# Nanobody edits against aspartate 1-decarboxylase

The target is aspartate 1-decarboxylase from Actinomycetota.

Target sequence: MRRYVRAKIHGLRVTQSALRYHGSVGVDEELLKAADIDHFEQVDVVNLNTGDRWQTYAIPAGKGQFCLNGGSARLGCVGDECLIIVYGYSERFEGARVLMLGAENEVIDSFDYKDGVPGHKS

Starting nanobody, numbered sequentially: QVQLQESGGGLVQAGESLRLSCAASGGTSGLDAMGWFRQAPGKEREFVASIDVASGSTYAMDFVKGRFTISRDNSKNTLYLQMNSLKPEDTAVYYCAAVDIREVGGRFEVNLYWGQGTQVTVSS

Predicted structure:
């Protein structure tokens, strides 16, 4: 079994940062669905403004929302731009879903990697 | 090692109510979130509702909003799902889930635990 990237969400803007005991990231439910990220699924988060990278789990949030909760709240502020990466385990690469977001966390583009060739069909 | 046991399922008629319980035991001090999922015959498992252990903040999917209420008794480590105005489409096995997250050796470790499920059947 090998670890492959399975999904990425680019351009997530933090809309809430609330310090609590070890916690999650809240992500607009429609983004989770579009990226095929389950509730409670482990995600990697990269804050492009700070350079921090950490692992946590995803929970649903309201439309346009991206929330840093608990320990995640120490790794970013409202307005920061983040990337979410999700990995899967398989014997070979089975493709990856990529979402590109606009300023209101709306999907402005999406594509699938297949066999390592992103956007090949577009 | 967290263990989850659901109870309270059964057969009811449409429009009736049920309350599901999930007792958590074994190393529960690190729990970060708990939730309910369900799986109807021939369908994929779907998320229903969750609660953040620290803040008590809750979230429920639109298809149950206003009908189902998630809650937790912190002193008993018991999660509840109050299901009102039940419909035949709510027929499923309901699973309790829990997440902990711990820092180990400079890394976060995310652990997801599942119960065995409790059957809910809503007849018309």
């Amino acid at each position: 079994m090998r670890r492959y990237v399975r999904a990425k969400i680019h351009g997530l803007r933090v809309t809430q940062s609330a310090l609590r005991y070890h916690g999650s990231v809240g992500v607009d439910e429609e983004l989770l669905k579009a990226a095929d990220i389950d509730h409670f699924e482990q995600v990697d988060v990269v804050n492009l403004n700070t350079g921090d990278r950490w692992q946590t789990y995803a929970i649903p949030a309201g439309k346009g929302q991206f929330c840093l909760n608990g320990g995640s709240a120490r790794l970013g502020c409202v307005g920061d731009e983040c990337l979410i990466i999700v990995y899967g385990y398989s014997e070979r690469f089975e493709g990856a879903r990529v979402l590109m977001l606009g300023a209101e966390n709306e999907v402005i583009d999406s594509f699938d990697y297949k066999d390592g060739v992103p956007g090949h069909k577009s | 090692q967290v263990q989850l046991q659901e109870s309270g399922g059964g057969l009811v008629q449409a429009g009736e109510s049920l309350r599901l319980s999930c007792a958590a035991s074994g190393g529960t001090s690190g729990l970060d979130a708990m939730g309910w999922f369900r799986q109807a015959p021939g369908k994929e498992r779907e998320f229903v509702a969750s609660i953040d252990v620290a803040s008590g903040s809750t979230y429920a999917m639109d298809f149950v909003k206003g009908r189902f209420t998630i809650s937790r008794d912190n002193s008993k480590n018991t999660l509840y799902l109050q299901m009102n105005s039940l419909k035949p489409e709510d027929t499923a096995v309901y699973y309790c889930a829990a997440v902990d997250i711990r820092e180990v050796g400079g890394r976060f470790e995310v652990n997801l635990y599942w119960g065995q499920g409790t059957q809910v059947t809503v007849s018309s």

All structures and outcomes here are computed predictions, untested by experiment.

## D32V/V99F

The starting design is the template until a mutant beats it. Its CDR1 residue D32 touches target H22 and hydrogen-bonds to target Y57, while V99 in CDR3 rests against target F40 and Y57. Predicted affinity following D32V/V99F drops sharply. No reliable pose emerges, possibly because valine cannot replace the hydrogen bond or phenylalanine crowds the target's rings.

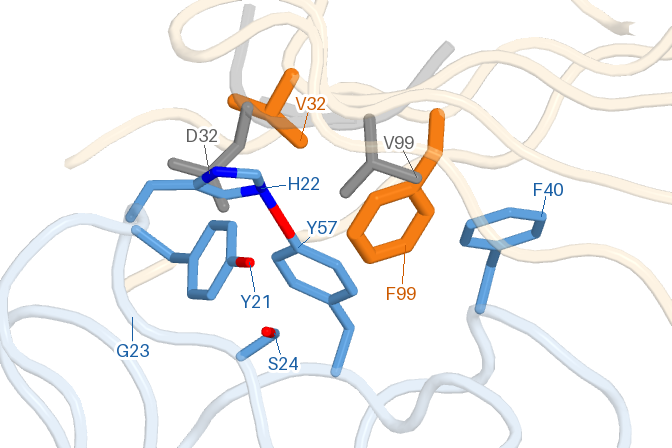
D32V/V99F near target H22, F40 and Y57, with old side chains gray, new ones orange and target residues blue. The close-ups each come from a single predicted structure, whose polar contacts are dashed; some don't hold up in repeat predictions, and the text doesn't count them.

## D32S/A33F

Next to binder D32, A33 sits against target F40 and Y57. D32S/A33F is expected to lower affinity greatly. The placement is uncertain, but a ring may not fit where a methyl group did.

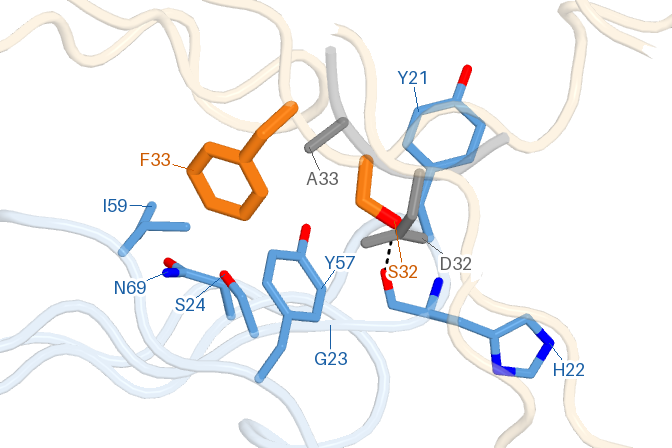
D32S/A33F with target Y21, H22 and Y57.

## V99T/V110E

Both CDR3 valines touch target Y57, and V110 also meets target Q42 and T56. According to the prediction, V99T/V110E binds much worse than the template. There is no dependable pose; burying a hydroxyl and a charge at formerly nonpolar contacts is a plausible cost.

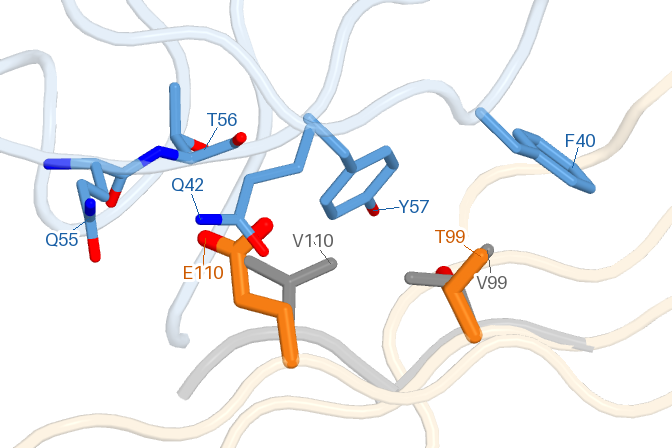
V99T/V110E laid onto the template's pose, with target F40, Q42, T56 and Y57.

## D32L/A54I

Binder D32 contacts target H22 and Y57, whereas A54 in CDR2 has no consistent partner. D32L/A54I performs worse than the template in the prediction. The binding mode is unresolved, though leucine necessarily gives up aspartate's side-chain hydrogen bonding.

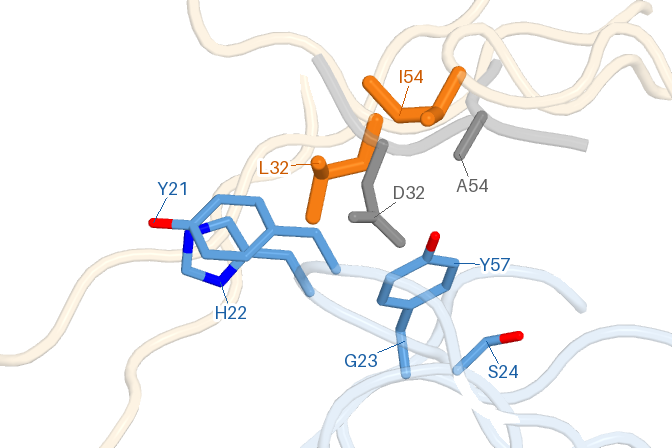
D32L/A54I near target Y21, H22 and Y57.

## G35E/I101L

G35 in CDR1 grazes target F40, and I101 in CDR3 leans on target T56. Computed affinity following G35E/I101L falls steeply. The model cannot place this mutant reliably, perhaps because glutamate brings bulk and charge close to an aromatic ring.

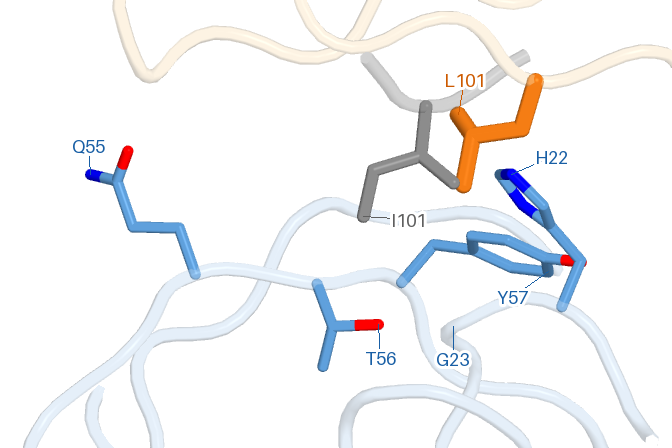
I101L with target Q55, T56 and Y57.

## G35H/I101Y

The same binder positions, beside target F40 and T56, now receive rings. G35H/I101Y is expected to weaken binding severely. No convincing pose results, and either larger side chain could be obstructing the fit.

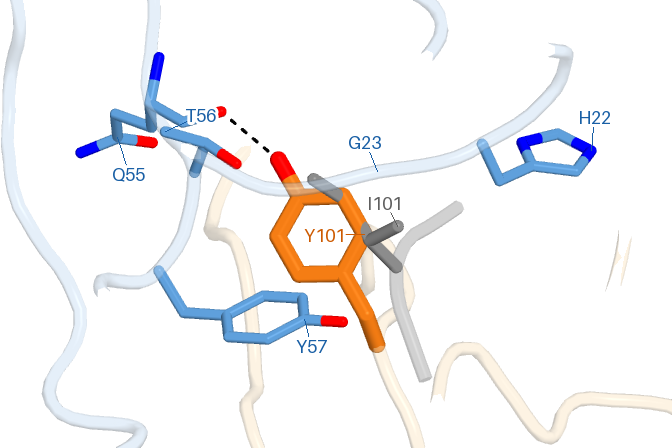
I101Y with target G23, T56 and Y57.

## D32L/A54V

Leucine again replaces binder D32, the partner of target H22 and Y57, and valine replaces the unengaged A54. The prediction has D32L/A54V binding far worse than the template. With the pose unsettled, the shared D32L is a suspect, but contacts cannot explain the bigger loss than with D32L/A54I.

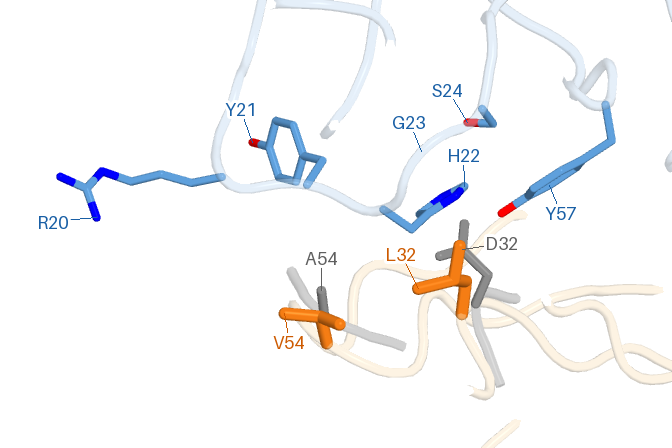
D32L/A54V near target R20, H22 and Y57.

## D32N/V99L

These are conservative edits to binder D32 and V99, which both touch target Y57. D32N/V99L is modelled to perform worse than the template. Both new residues keep their packing partners, but the hydrogen bond to target Y57 disappears, as does binder V110's contact with that ring. Small changes in chemistry or shape seem enough to disturb this patch.

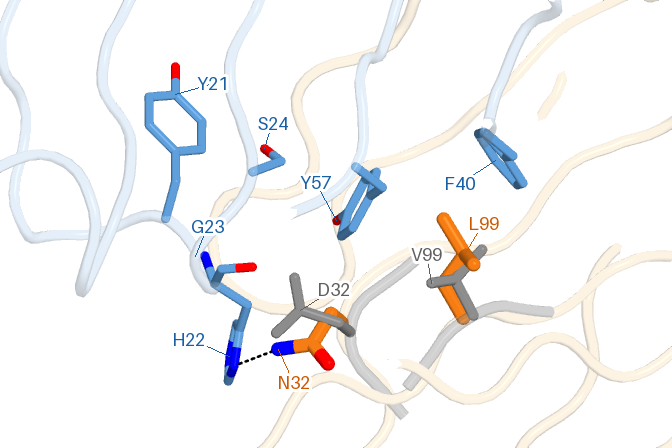
D32N/V99L with target H22, F40 and Y57.

## D52S/F108L

D52 in CDR2 has no regular contact, while F108 in CDR3 lies against target W54. Predicted affinity following D52S/F108L decreases. Neither new residue engages the target steadily, and binder V110 loses target Q42. Leucine probably lacks the reach and flat face of the phenyl ring.

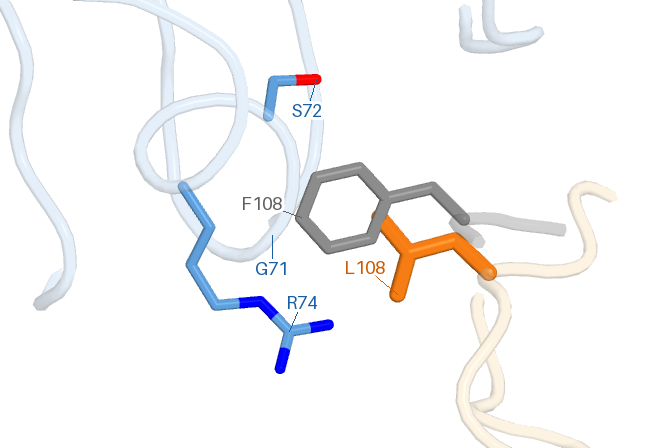
F108L near target G71, S72 and R74, with the old binder laid onto the new pose.

## Y59A/V99M

Y59 in CDR2 covers target P60, and binder V99 meets target F40 and Y57. Y59A/V99M is expected to reduce affinity considerably. No trustworthy pose forms. Losing a ring against proline could hurt, as could a longer side chain at 99.

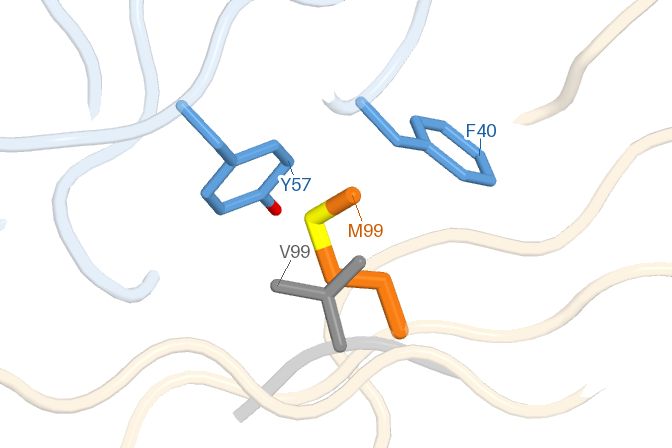
V99M with target F40 and Y57.

## A33V/I101A

This mutant enlarges binder A33, against target F40 and Y57, and trims binder I101, against target T56. According to the prediction, A33V/I101A binds worse than the template. Its placement is unclear, so crowding at 33 and lost packing at 101 both remain possible.

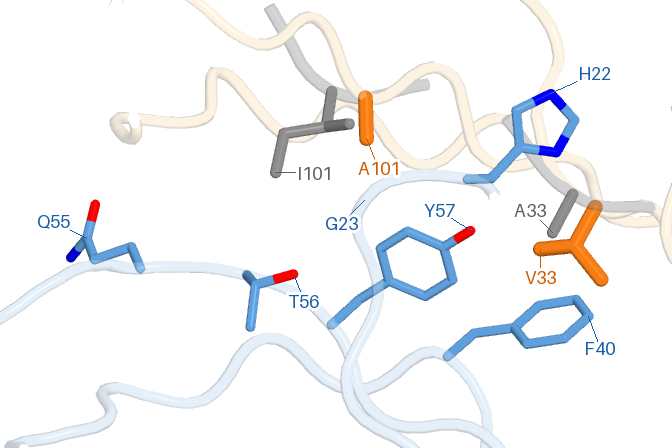
A33V/I101A with target F40, T56 and Y57.

## S50N/A97K

S50 in CDR2 and A97 in CDR3 are small residues touching target F40. S50N/A97K fares far worse than the template in the model. No credible pose appears; the space around that ring probably suits neither larger polar groups nor a buried charge.

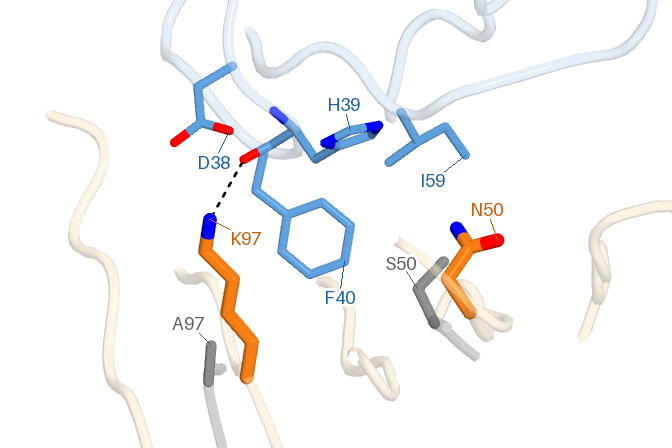
S50N/A97K with target D38, H39 and F40.

## A54I/I101L

Binder A54 has no steady partner, and binder I101 touches target T56. Predicted affinity following A54I/I101L is roughly maintained, and the template stays. I54 reaches target H22, and L101 contacts target G23 instead of T56. Since these edits are tolerated together, D32L and G35E become the likelier causes of the earlier losses that involved them.

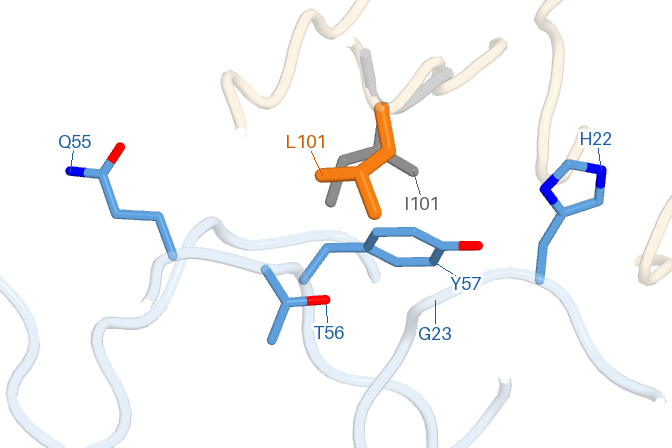
I101L with target H22, G23 and T56.

## A33I/Y59V

Branched side chains replace binder A33, against target F40 and Y57, and binder Y59, against target P60. A33I/Y59V is expected to cut affinity substantially. The pose is undetermined, but every enlargement of A33 has accompanied a loss, suggesting a tight space.

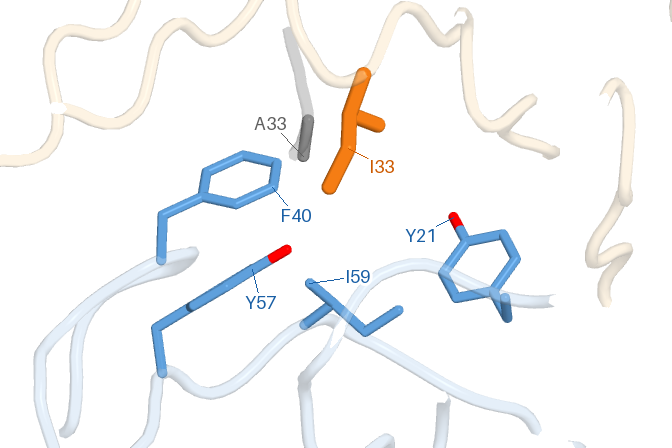
A33I with target F40, Y57 and I59.

## G35A/D52T

Binder G35 only brushes target F40, and binder D52 makes no lasting contact. The prediction puts binding by G35A/D52T below the template's. No firm pose is available to explain it, though even a methyl group at 35 may be too much.

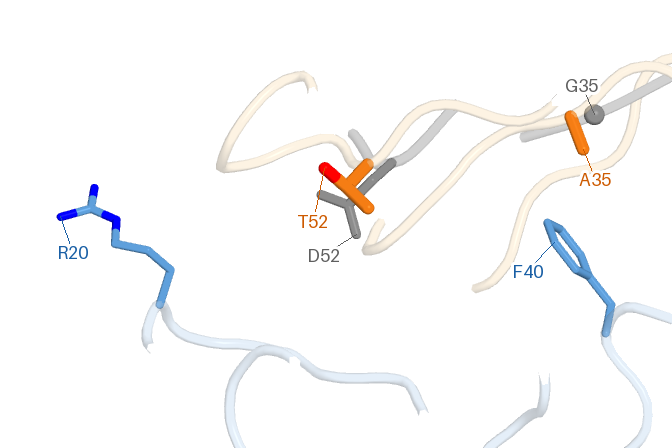
G35A/D52T with target R20 and F40.

## D32P/Y59K

Binder D32 contacts target H22 and Y57, and binder Y59 contacts target P60. D32P/Y59K performs far worse than the template in the calculation. The model finds no settled arrangement. Proline may distort CDR1, and lysine is a poor substitute for an aromatic face.

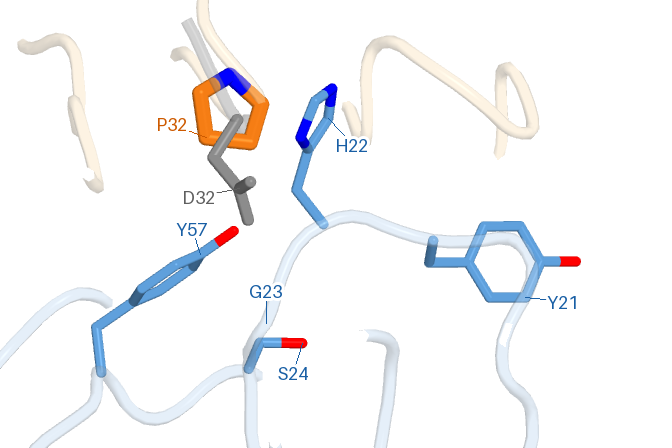
D32P with target Y21, H22 and Y57.

## D100G/I101V

In CDR3, D100 has no steady target contact, and I101 rests on target T56. Predicted affinity following D100G/I101V increases, making this mutant the template. G100 stays unengaged, while V101 now meets target Y57. That ring loses its hydrogen bond from binder D32 and its contacts with binder A33 and V110, so the contacts alone do not explain the gain. Glycine's flexibility and the shorter valine may let the loop settle differently.

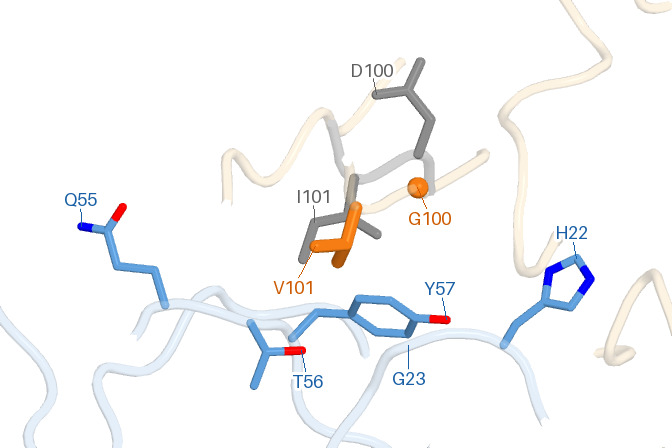
D100G/I101V with target G23, T56 and Y57.

## L31I/D52L

In the new template, L31 in CDR1 makes a backbone hydrogen bond to target H22, which binder D52 just grazes. L31I/D52L is expected to raise affinity, and both edits are kept. I31 has no steady contact, L52 lightly touches target I59, and binder V101 gains target G23. Removing a charge near a hydrophobic surface may help, but neither edit is tested alone.

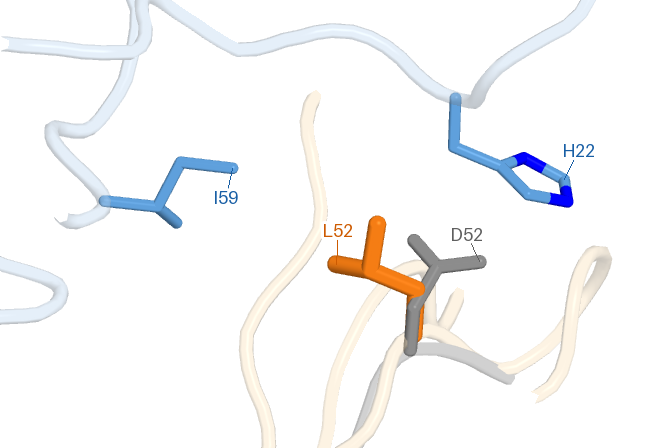
D52L with target H22 and I59.

## The resulting design

The best design carries L31I/D52L/D100G/I101V. It is predicted to bind far better than the start, with moderate confidence in the interface.

Final sequence: QVQLQESGGGLVQAGESLRLSCAASGGTSGIDAMGWFRQAPGKEREFVASILVASGSTYAMDFVKGRFTISRDNSKNTLYLQMNSLKPEDTAVYYCAAVGVREVGGRFEVNLYWGQGTQVTVSS

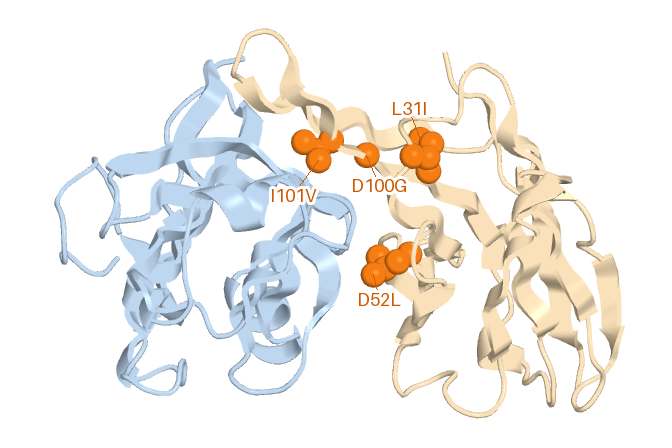
The final complex, with the target pale blue, the binder pale orange and changed side chains as orange spheres.

## What this target wants

The predictions favor a close fit around target F40 and Y57, two aromatic residues on strands. Binder A33, F37, S50, A97, V99 and L112 surround F40, while binder D32, V99 and V101 meet Y57. Keep binder positions 33, 35, 50 and 97 small, and keep valine at 99. Aspartate is favored at binder position 32, which in the final model hydrogen-bonds to H22 in a target loop.

Further out, the predictions favor binder aromatics: F47 against target H39, Y59 against target H39 and P60, and F108 against target W54, G71 and L75. Binder V110 supplies compact nonpolar packing on target Q42, Q55 and T56, and binder E103 forms a salt bridge with target R74.

Avoid added bulk or charge near target F40, and avoid stripping the rings from binder 59 and 108. The modelled gains come from the margins, at binder 31, 52, 100 and 101. Because every mutant pairs two edits, these preferences for individual positions remain inferences.